Q: How can an antibody grip a site where charged and polar side chains lie among an exposed valine and tryptophan? The target is a DUF302 domain-containing protein from Alphaproteobacteria.

Its sequence is: MKSLITLAFIAATSAGTAMAERINVASNANVANSVQRLKDAVETAGAQVFNTIDFAAGNAAVGKDLRPTTVVIFGSPKIGASAWQTGQTMALNLPLRILFYEDVNGQTWATYDDPTAVAPSHGLAADHPAVLAMKGALELFSAAVTGE

The starting antibody Fv is: VH: DVQLQESGPSLVKPSQTLSLTCSVTGDISKIKILSWIRKFPGNRLEYMGYVNYNDITYYNPSLKSRISITRDTSKNQYYLDLNSVTTEDTATYYCANGANSYWGQGTLVTVSA VL: DIVLTQSPATLSVTPGNSVSLSCRASQSVDKFLHWYQQKSHESPRLLIKYATTLVSGIPSRFSGSGSGTDFTLSINSVETEDFGMYFCQQTVNDDVTFGGGTKLEIK

This is the structural model for those sequences.
Amino acid sequence: MKSLITLAFIAATSAGTAMAERINVASNANVANSVQRLKDAVETAGAQVFNTIDFAAGNAAVGKDLRPTTVVIFGSPKIGASAWQTGQTMALNLPLRILFYEDVNGQTWATYDDPTAVAPSHGLAADHPAVLAMKGALELFSAAVTGE
Amino acid sequence: DVQLQESGPSLVKPSQTLSLTCSVTGDISKIKILSWIRKFPGNRLEYMGYVNYNDITYYNPSLKSRISITRDTSKNQYYLDLNSVTTEDTATYYCANGANSYWGQGTLVTVSA
Amino acid sequence: DIVLTQSPATLSVTPGNSVSLSCRASQSVDKFLHWYQQKSHESPRLLIKYATTLVSGIPSRFSGSGSGTDFTLSINSVETEDFGMYFCQQTVNDDVTFGGGTKLEIK
């Protein structure tokens, strides 16, 4: 009589799910000044800042402690039109956004999700021209916080 | 160009409050966030929490009900209070700046009856 | 809490040889991983910040690599002053934790 060892395959797929890669750019300025550098760069390039959301100020009003944390939402019709034409759900990633925050060491970061890491979940190739254009814009504008 | 120095009792009895002071000298403007870290016998490090220049604090959840970190800018001093200590709180206590590039020398605190 | 597991617990090496120390995180810490050295009776000294950035004044034989969950501190050609404890630390948001340490000792 064969011993039936039931292999309970607990699929130990530890979810080594590849994380969506987040890009972090060190700033040599505080959050407020880094935000202003980005806004100036966007406007100089002929793009538009749609909104700026200061999460630290909002949380202080309800008695919650938060280090400086601000997101800037920006874009241009050129970037948006390309992505819209190729996939409607990619709009979850539009307009473009860069988060500015101070970490526990006092370092200010400009951070954004890499569009080439996100695009495949929306049925777009990572090298799709619109995806590369989004990434290029994020790289260009986030670099403004590292400049002198 | 900034110096940190811990001071306080070296011996505390169980159930009492452990109170330590971190004194800052030199370029005090370099201290935006002041942290407390402790090292247990056996070389285990524990991050206890911080206070920043706006009096925003963070406390390690394992210590949350017992810990208080405060400061007095007129004296350039930062304070750690740890309530209801047990022998498991015996450790070397350090203060450090937020970037952890300036550390005090550490002070050993023994909790024993 | 994010748990950092350092291995090996003890590493014996002859000066002049190279070593690698491992730190694994229970969940991703991105690049917010830092390495410290602590010699007997001294305060910790920051060696590497943000996984790969060598701190000014630290000898170039130290280097860091990795991101996400797997990190390595490398010491090329270990010198006698390098013996001591090595700790990793993560600073994702406010949830700051340290690894258990690796003791580097003379073989």
């Amino acid at each position: 009589m064969k011993s039936l060892i039931t292999l309970a395959f607990i699929a130990a797929t530890s979810a080594g799910t590849a994380m969506a890669e987040r890009i972090n750019v060190a700033s040599n300025a505080n959050v407020a000044n880094s935000v202003q550098r980005l806004k100036d760069a966007v406007e100089t390039a002929g793009a538009q800042v749609f909104n700026t959301i200061d999460f630290a100020a909002g949380n202080a009003a309800v008695g919650k402690d938060l280090r400086p944390t601000t997101v800037v939402i920006f874009g241009s019709p050129k970037i948006g039109a390309s992505a819209w034409q190729t996939g409607q759900t990619m709009a979850l990633n539009l307009p473009l956004r860069i988060l500015f925050y101070e970490d526990v060491n006092g370092q200010t970061w400009a951070t954004y999700d890499d569009p080439t890491a996100v695009a495949p979940s929306h049925g777009l190739a990572a090298d799709h021209p619109a995806v590369l254009a989004m990434k290029g814009a994020l790289e260009l504008f986030s670099a403004a916080v590292t400049g002198e | 160009d900034v110096q940190l120095q811990e001071s306080g009792p070296s011996l505390v009895k169980p159930s009492q409050t452990l109170s330590l002071t971190c004194s800052v000298t030199g370029d005090i403007s370099k201290i935006k966030i002041l942290s407390w870290i402790r090292k247990f016998p056996g070389n285990r490090l524990e991050y206890m929490g911080y206070v920043n220049y706006n009096d925003i604090t963070y406390y390690n959840p394992s210590l949350k009900s017992r810990i208080s970190i405060t400061r007095d800018t007129s004296k350039n001093q930062y304070y750690l209070d740890l309530n209801s200590v047990t022998t498991e709180d015996t450790a070397t206590y350090y203060c450090a700046n937020g970037a952890n590039s300036y550390w005090g020398q550490g002070t050993l605190v023994t909790v024993s009856a | 809490d994010i748990v950092l597991t350092q291995s090996p617990a003890t590493l014996s090496v002859t000066p002049g040889n190279s070593v690698s120390l491992s730190c694994r995180a229970s969940q991703s810490v991105d690049k917010f991983l830092h390495w410290y050295q602590q010699k007997s009776h001294e305060s910790p000294r920051l060696l590497i910040k943000y996984a790969t950035t060598l701190v000014s004044g630290i000898p170039s034989r130290f280097s860091g690599s990795g991101s996400g969950t797997d990190f390595t501190l490398s010491i090329n050609s270990v010198e006698t002053e390098d013996f001591g404890m090595y700790f990793c630390q993560q600073t994702v948001n406010d949830d700051v934790t340290f690894g258990g340490g690796t003791k580097l000792e003379i073989k």

A: It has to cover the nonpolar patches while finding partners for the polar groups it buries. All structures and outcomes here are computed, and would need experiments to confirm them. HC and LC mark the binder's heavy and light chains, each numbered sequentially.

Q: How does HC threonine 57 to isoleucine, with HC alanine 99 to proline, rank against the start?

A: Above it in predicted binding, so this becomes the template, the design that edits build on. HC Pro99 rests against target Asn105, which alanine only grazes, while HC Ile57 gives up a faint contact with target Asp65. HC Tyr53 also gains packing on target Glu102. Proline may steady its loop, but the replacements share the credit.

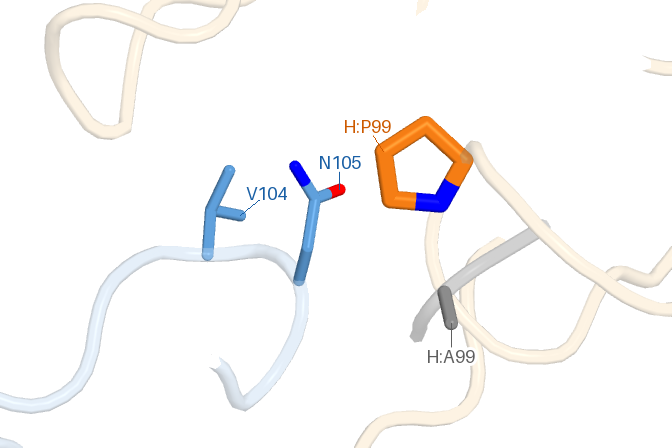
HC alanine 99 to proline, with the old side chain gray, the new one orange, and target Val104 and Asn105 blue. Only one of the repeated predictions is pictured each time, with dashes for its possible hydrogen bonds; some don't hold up in repeat predictions, and the text doesn't count them.

Q: Does the binder hold on as well with HC proline 99 to leucine, LC lysine 31 to tryptophan, LC histidine 34 to asparagine and LC threonine 91 to serine?

A: No, its predicted hold is weaker, and the template stays. HC Leu99 still meets target Asn105, and LC Trp31 covers target Asn24 as well as Trp109. However, LC Asn34 loses a faint touch on target Asn105, and LC Ser91 loses packing on Val104. Hydrogen bonds from LC Asp30 to target Asn24 and LC Tyr50 to target Asn105 also disappear, perhaps because the added bulk shifts the fit.

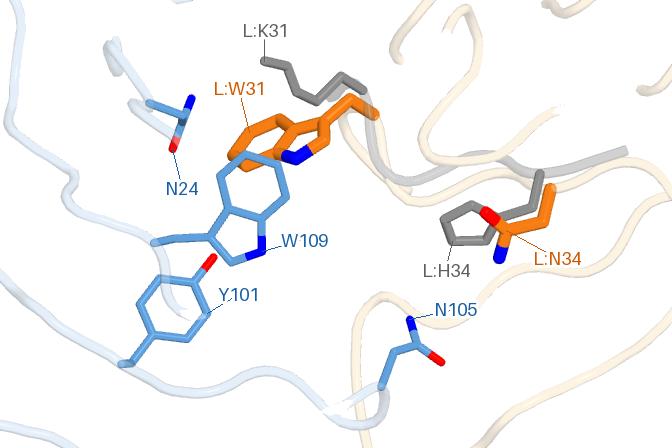
LC lysine 31 to tryptophan and histidine 34 to asparagine, near target Asn24, Asn105 and Trp109.

Q: Would HC tyrosine 53 to arginine, HC isoleucine 56 to tyrosine, HC asparagine 100 to glutamine and LC tyrosine 50 to tryptophan loosen the hold?

A: Yes, greatly, by prediction, so they are dropped. No reliable pose emerges, leaving only the old contacts as clues. HC Tyr53 hydrogen-bonds to target Glu102, and LC Tyr50 to target Asp103 and Asn105. HC Ile56 lies against target Asp65 and Leu66, and HC Asn100 against target Asn105. Reshaping all these may be too disruptive.

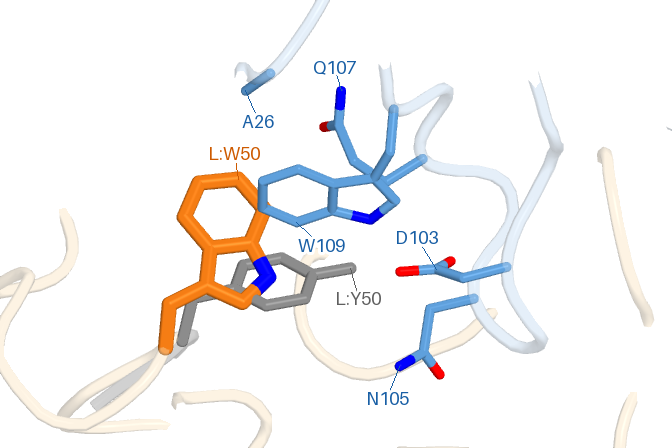
LC tyrosine 50 to tryptophan, near target Asp103, Asn105, Gln107 and Trp109.

Q: Is HC proline 99 to valine better, worse or the same?

A: About the same in predicted binding, so proline stays. Valine also packs against target Asn105, although LC Tyr50 loses its hydrogen bond there. A compact nonpolar side chain seems sufficient, even without proline's ring.

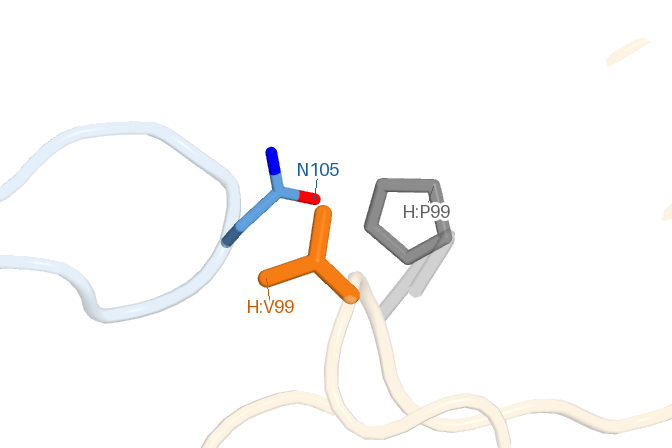
HC proline 99 to valine, beside target Asn105.

Q: Where does LC phenylalanine 32 to lysine rank?

A: Far below the template in predicted binding, with no dependable pose, so phenylalanine stays. Its ring lies against target Asn24 and Trp109, and a flexible, charged chain is probably a poor substitute for that flat surface.

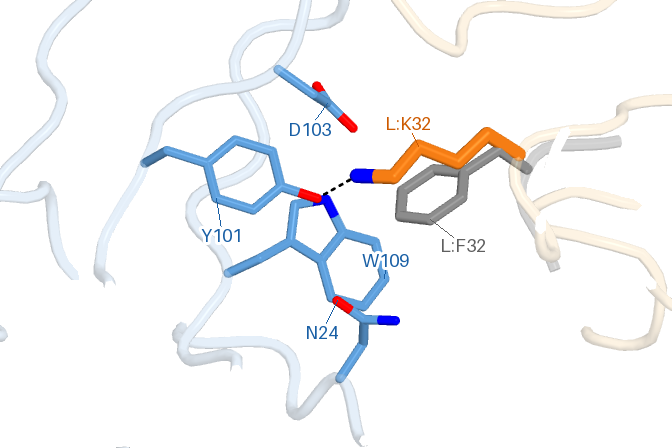
LC phenylalanine 32 to lysine, near target Asn24 and Trp109.

Q: Does the hold survive HC tyrosine 53 to lysine with LC histidine 34 to tyrosine?

A: No, it is predicted to be far weaker, and neither is kept. The new pose is uncertain. Lysine could in principle pair with target Glu102, but removes the ring that packs there. Tyrosine may crowd the spot where LC His34 brushes target Asn105. This step cannot separate the two effects.

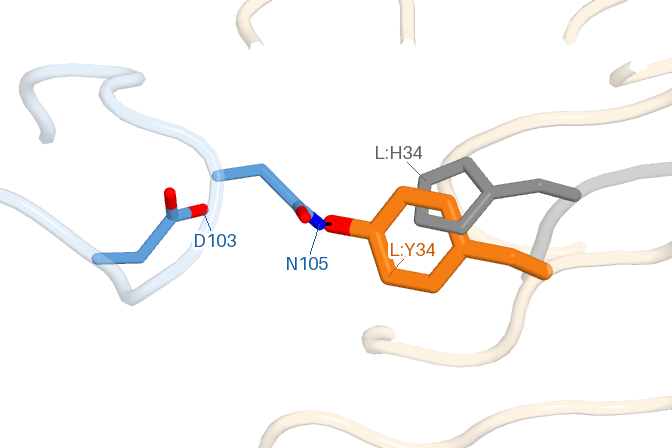
LC histidine 34 to tyrosine, near target Asp103 and Asn105.

Q: Would you expect LC aspartate 94 to histidine to loosen the grip?

A: Yes, the computed loss is large, and aspartate stays. It forms a salt bridge with target Arg67, which a mostly neutral histidine is unlikely to replace. The variant cannot be placed with confidence.

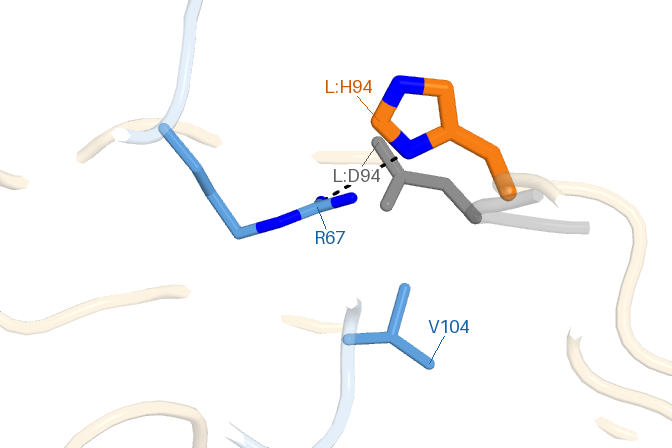
LC aspartate 94 to histidine, near target Arg67 and Val104.

Q: Is HC isoleucine 56 to leucine better, worse or the same?

A: Much the same by prediction, so the template stands. Leucine keeps the packing on target Asp65 and Leu66 and also reaches Arg67. The added contact brings no evident gain.

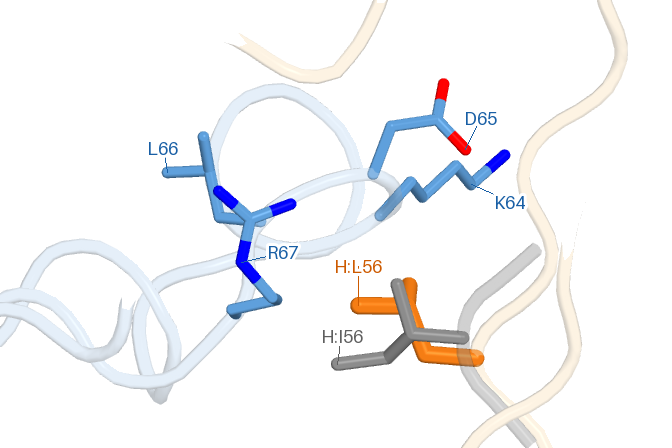
HC isoleucine 56 to leucine, near target Asp65, Leu66 and Arg67.

Q: How would you rank HC tyrosine 53 to phenylalanine, HC proline 99 to serine, LC phenylalanine 32 to leucine and LC tyrosine 50 to phenylalanine together?

A: Far below the template in modelled binding, so none carries forward. Both tyrosines lose hydroxyls suited to hydrogen bonding with target Glu102, Asp103 and Asn105. The proline against target Asn105 and the aromatic ring against Trp109 also go. Any of these could matter, and there is no trustworthy pose to consult.

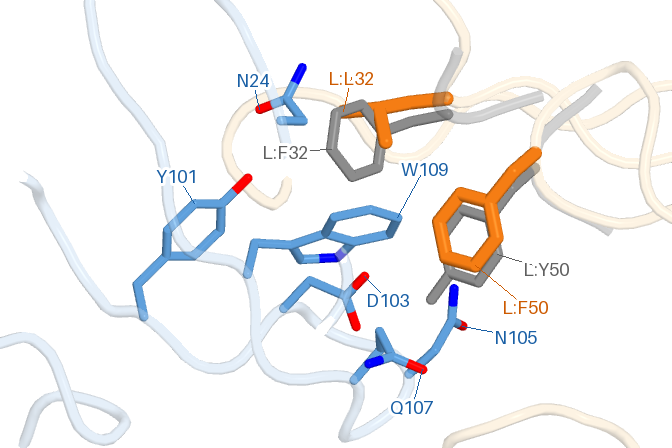
LC tyrosine 50 to phenylalanine and phenylalanine 32 to leucine, overlaid on the template's pose near target Asp103, Asn105 and Trp109.

Q: Does it hold as well with HC asparagine 52 to aspartate, LC aspartate 30 to glutamate, LC phenylalanine 32 to alanine and LC valine 96 to alanine?

A: No, the predicted hold is much weaker and the pose unresolved, so the template stays. The alanines probably strip packing from target Asn24, Trp109 and Val104. Lengthening LC Asp30 may upset its hydrogen bond to target Asn24, and HC Asp52 could repel target Glu102.

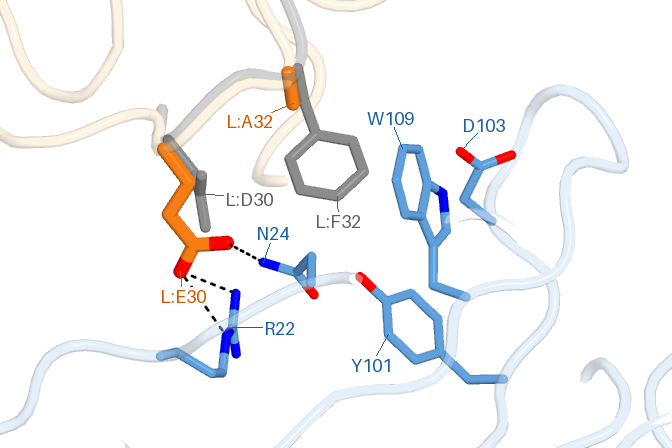
LC aspartate 30 to glutamate and phenylalanine 32 to alanine, near target Arg22, Asn24 and Trp109.

Q: Would LC tyrosine 50 to arginine with LC asparagine 93 to glycine loosen it?

A: Yes, sharply, in the prediction, and both are set aside. No convincing pose is found. Arginine might pair with target Asp103, but probably cannot copy tyrosine's fit against Gln107 and Trp109. LC Asn93 only skims target Val104, though glycine could make its loop too flexible.

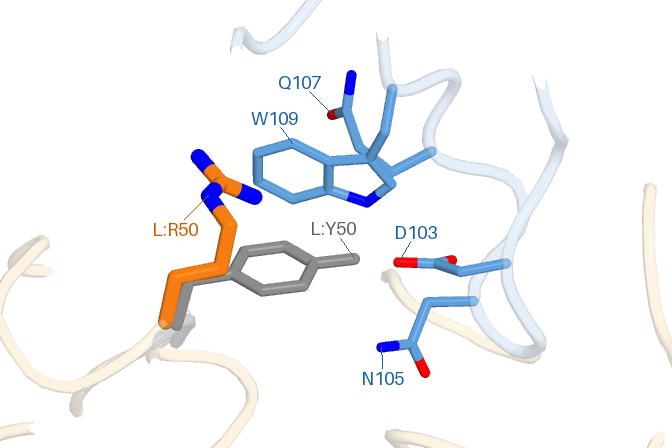
LC tyrosine 50 to arginine, overlaid on the template's pose near target Asp103, Gln107 and Trp109.

Q: Is HC isoleucine 33 to valine better, worse or the same?

A: Better in predicted binding, and it becomes the template. Isoleucine packs against target Val104, whereas valine lightly touches Val104, Asn105 and Gly106. The contacts alone do not explain the gain, though a smaller side chain may let this target loop settle more easily.

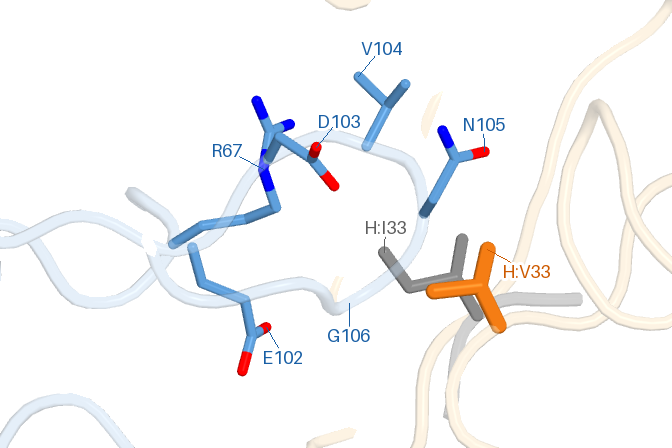
HC isoleucine 33 to valine, near target Val104, Asn105 and Gly106.

Q: How does a step combining HC tyrosine 50 to arginine, HC asparagine 54 to arginine, LC lysine 31 to isoleucine and LC threonine 91 to serine rank?

A: Above the template by prediction, so all are kept. HC Arg54 reaches target Pro68, where asparagine has no steady contact. LC Ile31 covers target Asn24 and Trp109 without lysine's charge. LC Ser91 hydrogen-bonds to target Asn105 but leaves Val104, which HC Arg50 now packs against. That arginine also trades a hydrogen bond to target Arg67 for a nearby like charge, a likely cost that the other changes may outweigh.

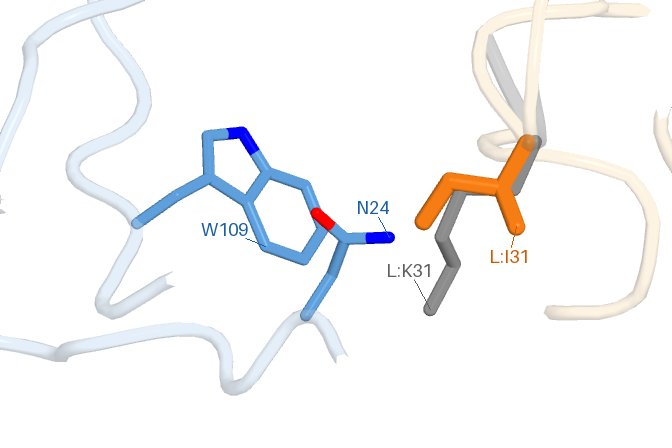
LC lysine 31 to isoleucine, near target Asn24 and Trp109.

Q: Is the hold as good with HC lysine 32 to arginine and LC isoleucine 31 to valine?

A: No, it is predicted to weaken, so the template stays. HC Arg32 exchanges packing on target Gly106 for a salt bridge with Glu102, while LC Val31 loses target Trp109 and hardly reaches Asn24. The lost packing may count for more than the new charge pair.

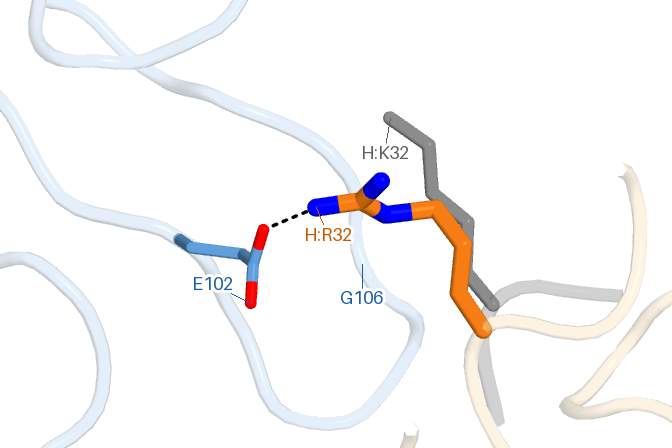
HC lysine 32 to arginine, near target Glu102 and Gly106.

Q: Which design is best overall?

A: The one with HC Val33, Arg50, Arg54, Ile57 and Pro99, plus LC Ile31 and Ser91. Its predicted binding is far better than the start's, with moderate confidence in the interface.

Its sequence is: VH: DVQLQESGPSLVKPSQTLSLTCSVTGDISKIKVLSWIRKFPGNRLEYMGRVNYRDIIYYNPSLKSRISITRDTSKNQYYLDLNSVTTEDTATYYCANGPNSYWGQGTLVTVSA VL: DIVLTQSPATLSVTPGNSVSLSCRASQSVDIFLHWYQQKSHESPRLLIKYATTLVSGIPSRFSGSGSGTDFTLSINSVETEDFGMYFCQQSVNDDVTFGGGTKLEIK

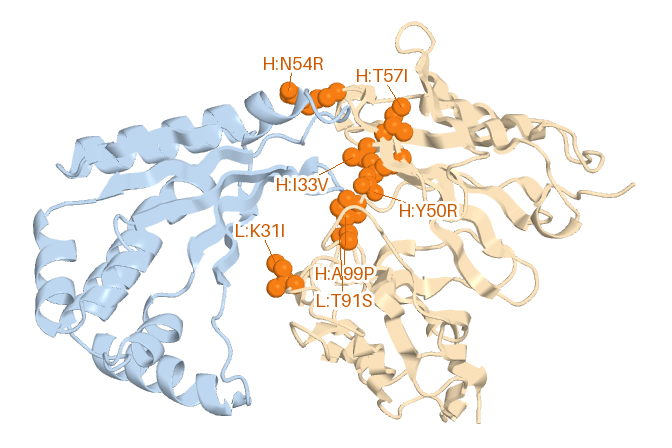
The final complex, with the target pale blue, the binder pale orange and side chains changed from the start as orange spheres.

Q: What does this target want from a binder?

A: The predictions favor an acid at LC 94 facing target Arg67, and broad cover for target Trp109 from LC Phe32, Ile31 and Tyr50. They favor keeping tyrosines at LC 50 and HC 53, which both pack and hydrogen-bond at target Asp103 and Glu102 respectively, though neither is tested alone. LC Asp30 partners target Arg22 and Asn24.

Around target Val104 and Asn105, compact side chains suit: valine at HC 33, and proline or valine at HC 99. HC 56 accepts isoleucine or leucine. The clearest things to avoid are putting lysine in place of the LC Phe32 ring and giving up the LC Asp94 salt bridge.